# Substitutions in a nanobody against a cyclophilin-like protein

The target was a cyclophilin-like domain-containing protein from Uliginosibacterium, possibly just one domain of it.

Target sequence: MKIRLLIHGQVIPATLYDNSSARDFYTMLPLTLALEDYAATEKIGYPPRKLDTTAAPEGHAPAVGDITYYAPWGNLALFHKGFRYSSGLVSLGKIESGVELLRLSGKVAVVVERVE

Starting nanobody: QVQLQESGGGLVQAGGSLRLSCTTSGFTSKRTFDSWFRQAPGEEREFVGAINWSGDFTDYADSVEGRFTISRDNAKNTFYLQMNSLKTEDTAVYYCARYRGYRDYRETTGENAVWGQGTQVTVSS

Structure prediction before any mutation:
């Protein structure tokens, strides 16, 4: 499933995987999210509701460009640096290009929308 | 400053059950993990289990999974450790801990958590 992230008019192309949590996220698009820094590894933002993670694997080891959902806090997490395996982290998709735009420090609004 | 206090420790026979409580002085936020740890004499402190702020996520050490259950009551600012099928190996001082804005709820060093004072659990044969 193709999506894009818009940050200050810059387009970040991304792909969601074919899994139940990613499809649940896709159903709520378009979204505007307030992103903030966490742990110098990721930007996080809170969708308007929790995702369905009942079929998700126990956890995930994130890599650069990963689009994920952290079930214990209920936030989207967009990784711009790898991190260790995390229980409760659900892989939703990946950023195809432009991940460097997430490395700029500070809070930023993002628009997440379907492509097609 | 958040303060934590454990209660409910005591002496129990092997195969028995005990429920610990941890009462907190501060509110629970979305980035909160509340954990239980234990330490037997001469041993390192070890992770027992954790719960998120809403109670819909829990995680347990392999040694207690299936026997221990963590729950919470946010109206009472309290989370619990239900210990069933107790073994003599479960004898320890049990500590509750709160992590705020920190995802490594298994960490034993204590630098990123606020800790309770501990409550003794003794399991007799």
């Amino acid at each position: 499933m193709k999506i894009r992230l818009l940050i200050h008019g810059q387009v970040i192309p991304a792909t969601l995987y074919d899994n139940s949590s990613a499809r649940d996220f896709y159903t709520m698009l378009p979204l505007t999210l307030a992103l903030e820094d966490y742990a110098a590894t990721e930007k996080i933002g809170y969708p308007p509701r929790k995702l369905d993670t009942t079929a998700a694997p126990e956890g995930h080891a994130p890599a650069v460009g990963d689009i994920t959902y952290y079930a214990p806090w209920g936030n989207l997490a967009l990784f711009h640096k790898g991190f260790r395996y995390s229980s409760g982290l659900v892989s939703l998709g990946k950023i195809e290009s432009g991940v460097e735009l997430l490395r700029l420090s500070g809070k930023v609004a993002v628009v997440v929308e379907r492509v097609e | 400053q958040v303060q934590l206090q454990e209660s409910g420790g005591g002496l129990v026979q092997a195969g028995g059950s005990l429920r610990l409580s941890c009462t907190t002085s501060g509110f629970t936020s979305k980035r909160t993990f509340d954990s239980w740890f234990r330490q037997a004499p001469g041993e390192e402190r070890e992770f027992v289990g954790a719960i998120n702020w809403s109670g819909d996520f829990t995680d347990y050490a392999d040694s207690v999974e299936g026997r221990f259950t963590i729950s919470r009551d946010n109206a009472k600012n309290t989370f619990y450790l239900q210990m069933n099928s107790l073994k003599t190996e479960d004898t320890a001082v049990y500590y509750c801990a709160r992590y705020r804005g920190y995802r490594d709820y298994r960490e034993t060093t204590g630098e990123n958590a606020v800790w309770g004072q501990g409550t003794q659990v003794t399991v007799s044969s």

The target's site spanned strands and loops, combining the rings of Tyr38, Tyr46, Tyr70, Pro72 and Trp73 with the charges of Glu36, Glu42, Lys50, Glu58 and Arg84. Numbering ran sequentially along each chain, without an antibody scheme. All structures and binding effects were computed, not measured, and may be mistaken.

## 1. p.Phe57Arg and p.Arg103Lys

Binder Phe57, in CDR2, rested against target Pro72, Ser87 and Gly88. Binder Arg103, in CDR3, lay against target Tyr38, Tyr70 and Trp73, with a salt bridge to Glu42 and a backbone hydrogen bond to Tyr38. With arginine and lysine swapped in, respectively, the nanobody ended up a far weaker predicted binder.

No reliable binding geometry emerged. Losing either the aromatic ring or arginine's flat guanidinium group could have been responsible.

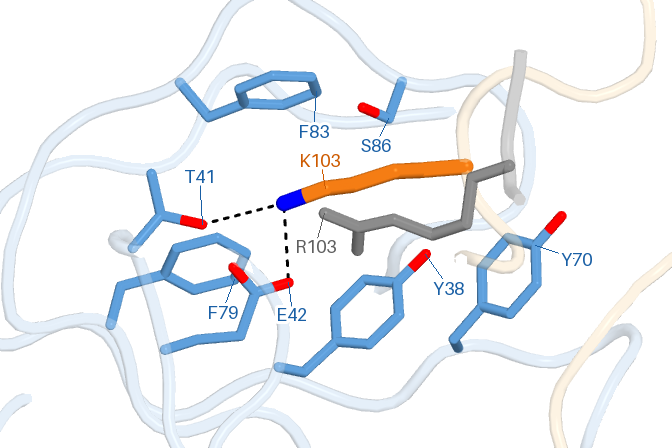
The p.Arg103Lys substitution, with the old side chain gray and the new one orange, near target Tyr38, Glu42 and Tyr70 in blue. Only one of the repeated predictions is pictured each time, with dashes for its possible hydrogen bonds; the discussion ignores those that don't recur across predictions.

## 2. p.Phe57Tyr

Binder Phe57, beside target Pro72, Ser87 and Gly88, gained a hydroxyl. The variant was expected to bind about as tightly as the starting design, which remained the best design so far.

Tyrosine kept the contact with target Pro72 and hydrogen-bonded to Ser87, but no longer packed against Ser87 or Gly88. The gain and losses may have balanced.

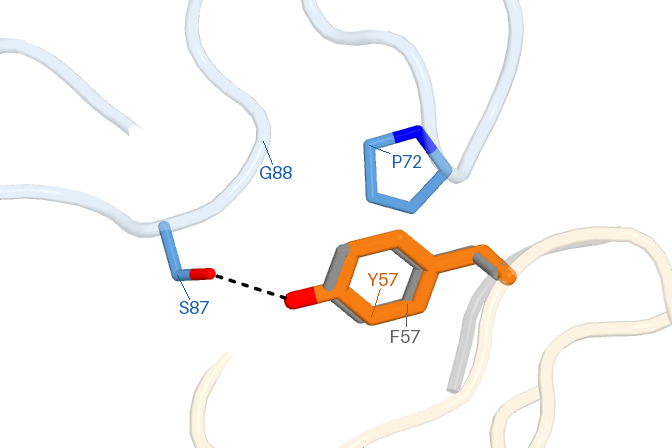
The p.Phe57Tyr substitution beside target Pro72, Ser87 and Gly88.

## 3. p.Arg31Lys

In CDR1, binder Arg31 formed a salt bridge with target Glu36, hydrogen-bonded to Tyr46 and leaned on Trp73. With lysine there, the binder's modelled hold was essentially unchanged, and arginine stayed.

Lysine preserved the salt bridge and the Trp73 contact, and met target Tyr46 through packing instead. A positive charge on a long side chain seemed sufficient.

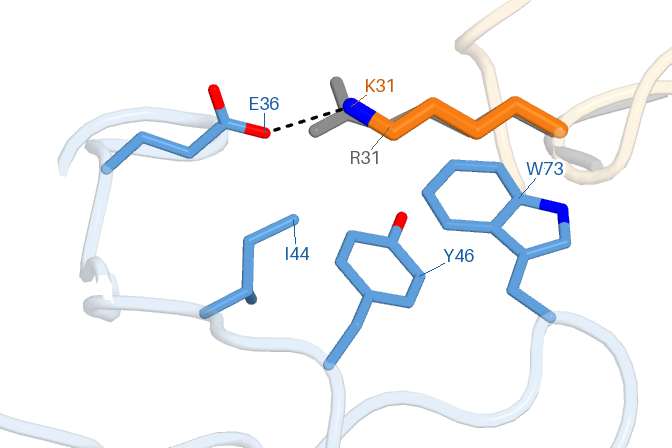
The p.Arg31Lys substitution with target Glu36, Tyr46 and Trp73.

## 4. p.Tyr102Leu

Binder Tyr102, in CDR3, only grazed target Tyr38 and Trp73. In predicted binding, the leucine variant was severely impaired.

The nanobody could not be placed with confidence, which such light contacts did not explain. The tyrosine may have supported the shape of CDR3.

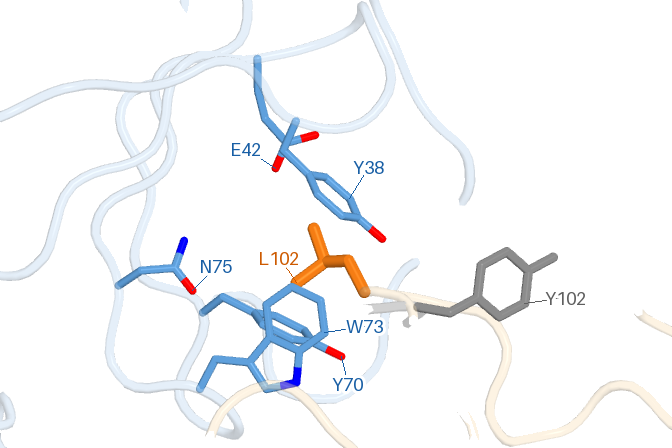
The p.Tyr102Leu variant laid onto the earlier pose, near target Tyr38, Tyr70 and Trp73.

## 5. p.Ser54Arg

Binder Ser54, in CDR2, hydrogen-bonded to target Lys50. The computed effect of arginine here was strongly unfavorable for binding.

The complex was too uncertain to assign contacts. A bulky cation probably suited the neighboring lysine poorly in both charge and size.

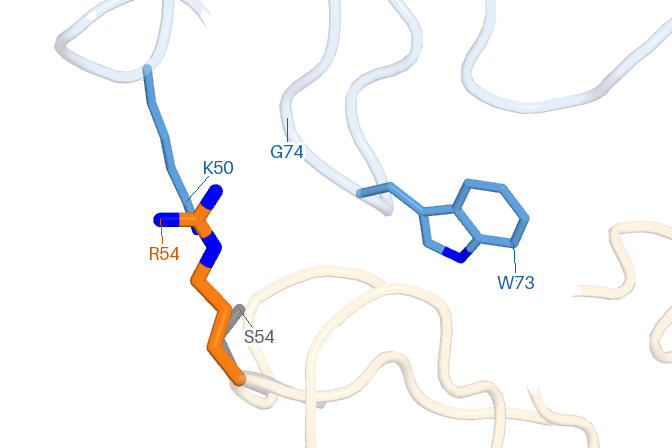
The p.Ser54Arg variant overlaid on the earlier pose, beside target Lys50, Trp73 and Gly74.

## 6. p.Arg103Tyr

Binder Arg103 sat among target Tyr38, Tyr70 and Trp73 while pairing with Glu42. Swapping in tyrosine left a much weaker binder in the prediction.

No dependable pose resulted. Tyrosine offered a flat surface but no positive charge, so it presumably forfeited the salt bridge and any cation–π attraction to the target's rings.

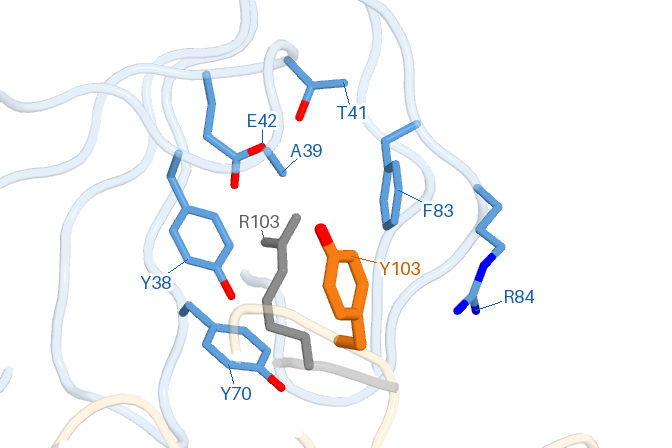
The p.Arg103Tyr substitution among target Tyr38, Glu42, Tyr70 and Phe83.

## 7. p.Asn52Tyr

Binder Asn52, in CDR2, touched target Pro72 and hydrogen-bonded to its backbone. The tyrosine variant was expected to bind far more weakly than the best design so far.

Its position on the target was unresolved. A large ring likely could not fit where the short amide had approached the backbone.

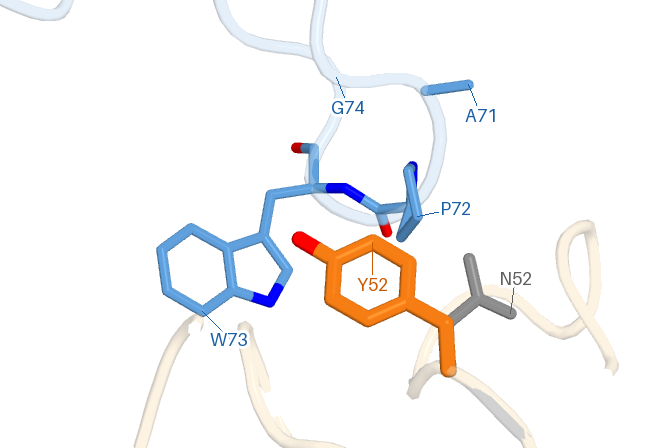
The p.Asn52Tyr variant placed on the earlier pose, next to target Ala71, Pro72 and Trp73.

## 8. p.Phe57Trp and p.Tyr105Trp

Binder Phe57 covered target Pro72, Ser87 and Gly88, while binder Tyr105, in CDR3, just brushed Ser87. With tryptophan at both positions, the predicted hold loosened sharply.

No trustworthy arrangement was found. The larger rings may have crowded the same target loop, although neither substitution was tested alone.

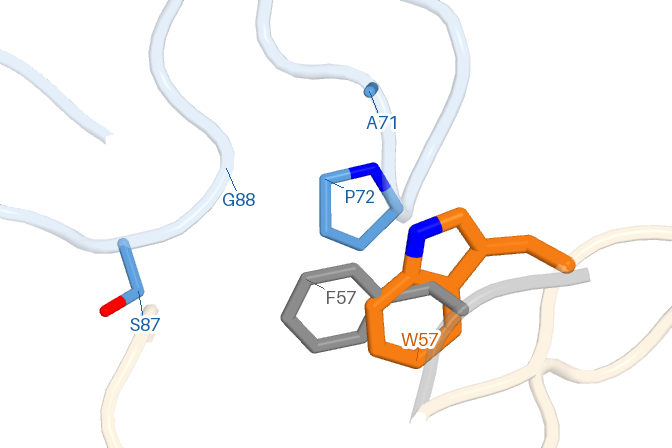
The p.Phe57Trp substitution near target Ala71, Pro72, Ser87 and Gly88.

## 9. p.Thr32Ile and p.Asn52Ser

Binder Thr32, in CDR1, made glancing contact with target Trp73, and binder Asn52 hydrogen-bonded to the backbone of target Pro72. In modelled binding, the double variant was impaired.

Ile32 remained marginal, while Ser52 still touched the proline but lacked the hydrogen bond. That loss was a plausible cause, consistent with step 7, though an effect of Ile32 could not be excluded.

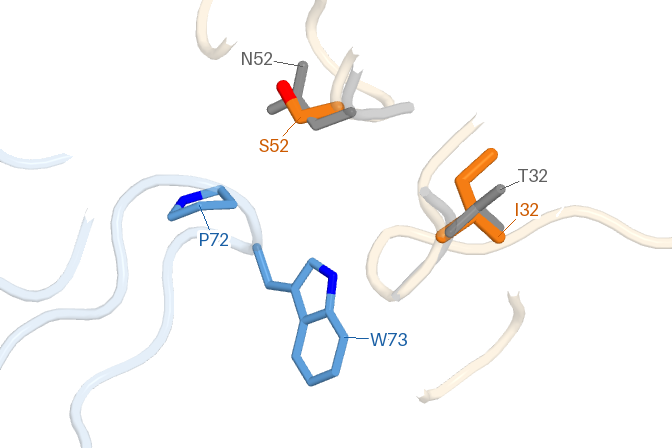
The p.Asn52Ser and p.Thr32Ile substitutions with target Pro72 and Trp73.

## 10. p.Phe57Ser and p.Asp59Tyr

In CDR2, binder Phe57 contacted target Pro72, Ser87 and Gly88, and binder Asp59 lay near the like-charged target Glu58. The pair's computed effect was highly unfavorable for binding.

The binding mode became uncertain. Any relief of repulsion was perhaps outweighed by removing the ring at binder position 57 or adding one at 59.

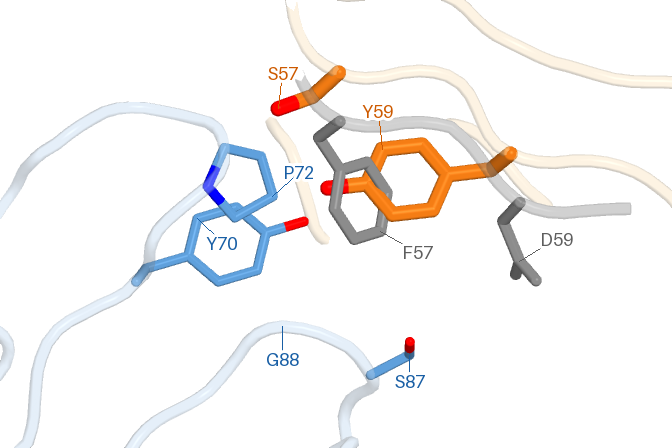
The p.Phe57Ser and p.Asp59Tyr substitutions near target Tyr70, Pro72, Ser87 and Gly88.

## 11. p.Lys30Val and p.Ser54Ile

Binder Lys30, in CDR1, skimmed target Tyr46, Pro72 and Trp73, while binder Ser54 hydrogen-bonded to target Lys50. With valine and isoleucine swapped in, predicted binding ended up far weaker.

No convincing complex emerged. Isoleucine's side chain could not accept the lysine's hydrogen bond, a possible cause, but the valine might also have contributed.

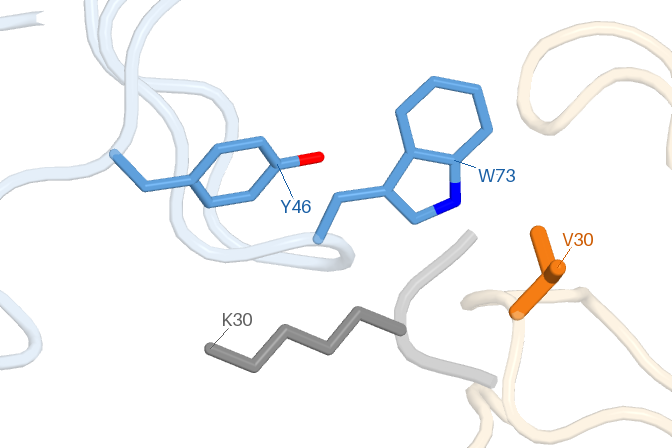
The p.Lys30Val substitution laid onto the earlier pose, beside target Tyr46 and Trp73.

## 12. p.Tyr99Phe

Binder Tyr99, in CDR3, had no persistent contact with the target. The phenylalanine variant was expected to bind about as tightly as the best design so far and was not kept.

Phe99 likewise made no lasting contact, suggesting that the hydroxyl mattered little.

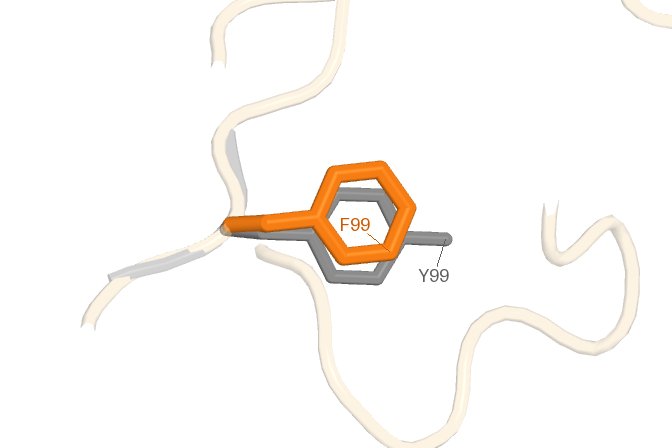
The p.Tyr99Phe substitution, with no target residue close enough to draw.

## 13. p.Arg103Ile

Binder Arg103 engaged both target Glu42 and the rings of Tyr38, Tyr70 and Trp73. With isoleucine, the modelled hold loosened greatly.

The variant had no well-defined placement. Together with step 6, this suggested that neither aliphatic nor aromatic bulk could replace arginine's reach and charge.

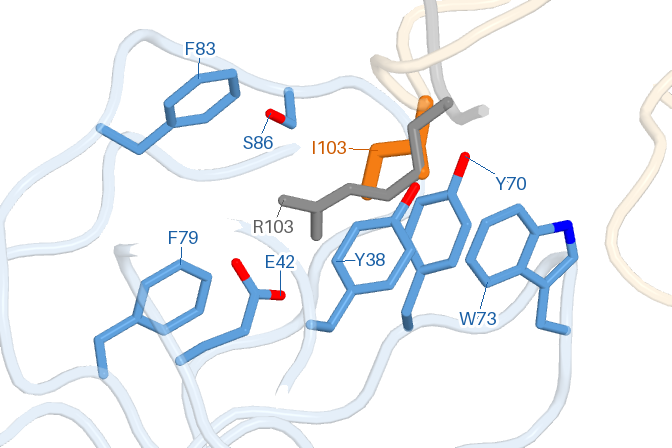
The p.Arg103Ile substitution among target Tyr38, Glu42, Tyr70 and Trp73.

## 14. p.Ser54Asp

Binder Ser54, the hydrogen-bond partner of target Lys50, became aspartate. In predicted binding, the variant was improved, and it replaced the start as the best design so far.

Asp54 formed a salt bridge with that lysine, as binder Asp56 already did. Charge complementarity was the likely reason, consistent with the poorer arginine and isoleucine variants. The close approach of binder Asp59 to target Glu58 also disappeared in this model.

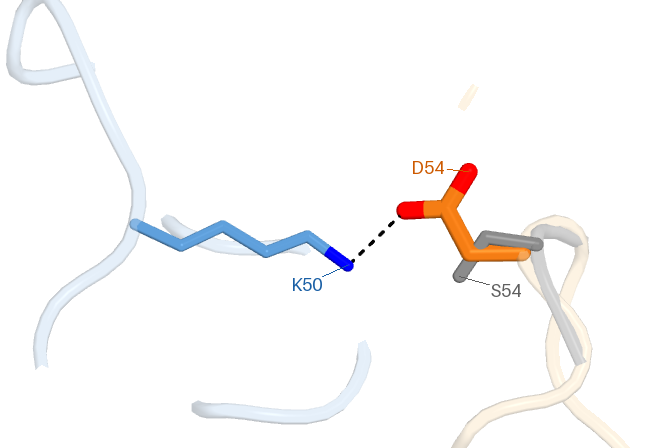
The p.Ser54Asp substitution beside target Lys50.

## 15. p.Phe33Ile

Binder Phe33, in CDR1, pressed against target Tyr70, Pro72 and Trp73. The computed effect of isoleucine was favorable for binding, and it was carried forward with Asp54.

Ile33 touched the same residues. Elsewhere, binder Arg31 gained a backbone hydrogen bond to target Trp73, binder Asp56 packed against target Lys50, and binder Phe57 exchanged target Ser87 for Ala71. The smaller hydrophobic side chain may have let the neighboring loops settle more snugly.

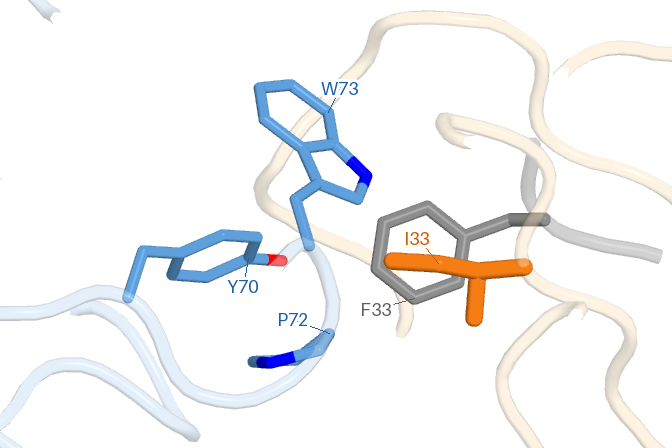
The p.Phe33Ile substitution against target Tyr70, Pro72 and Trp73.

## 16. p.Trp53Leu and p.Phe57Tyr

In CDR2, binder Trp53 had no stable target contact, while binder Phe57 now lay on target Ala71, Pro72 and Gly88. Swapping in leucine and tyrosine gave a stronger predicted binder, and both were kept.

Leu53 made no steady contact either. Tyr57 retained the packing and hydrogen-bonded to the backbone of target Gly88. Binder Asp56 lost its packing against target Lys50, and hydrogen bonds from the binder's Gly101 backbone to target Tyr38 and from binder Tyr102 to target Arg84 disappeared. The new bond may have helped, but tyrosine alone had been neutral in step 2, so Leu53 or the earlier substitutions could also have mattered.

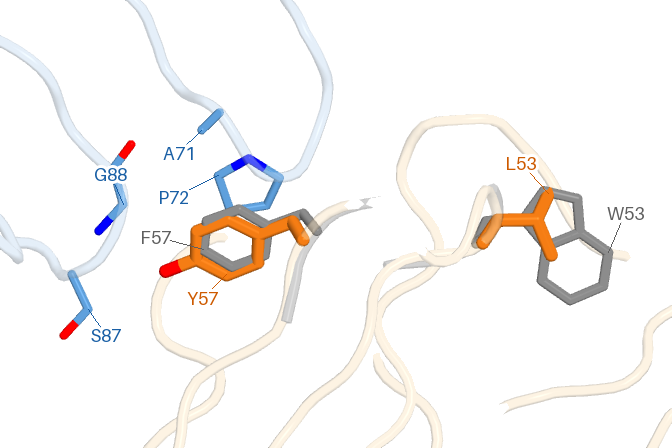
The p.Phe57Tyr and p.Trp53Leu substitutions with target Ala71, Pro72, Ser87 and Gly88.

## The final design and the target's preferences

The best design overall carried p.Phe33Ile, p.Trp53Leu, p.Ser54Asp and p.Phe57Tyr. It was predicted to bind far better than the start, with a confidently modelled interface.

Final nanobody: QVQLQESGGGLVQAGGSLRLSCTTSGFTSKRTIDSWFRQAPGEEREFVGAINLDGDYTDYADSVEGRFTISRDNAKNTFYLQMNSLKTEDTAVYYCARYRGYRDYRETTGENAVWGQGTQVTVSS

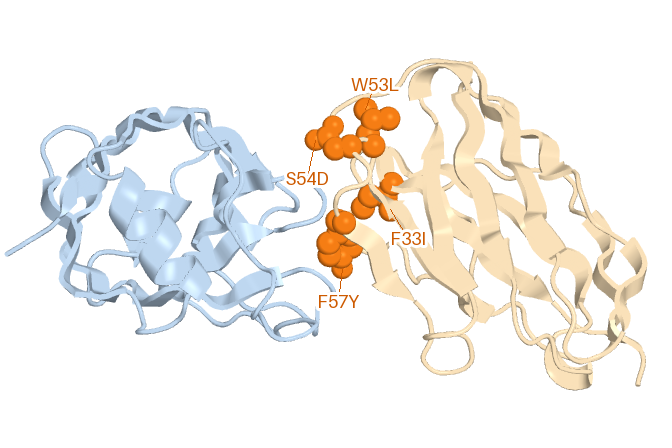
The whole final complex, with the target pale blue, the binder pale orange and the side chains that differ from the start as orange spheres.

The predictions favored close packing around target Pro72 and Trp73, surrounded by complementary charges. On the binder, that meant arginine at 103 for target Glu42 and its aromatic neighbors, arginine or lysine at 31 for target Glu36, and aspartate at 54 for target Lys50. Binder Asp56, Asp104 and Arg106 made further salt bridges in the final model, to target Lys50, Arg84 and Glu58 respectively, but were never varied. Binder Asp59 again sat near target Glu58, an unresolved like-charge pairing.

Around the target's proline, the predictions preferred a compact hydrophobic isoleucine at binder position 33, a hydrogen-bonding asparagine at 52, and phenylalanine or tyrosine at 57, with tyrosine accompanied by Leu53 in the best design. They argued against a bulky ring at 52, a large cation at 54, an uncharged residue at 103, and leucine in place of binder Tyr102, however small its contacts appeared.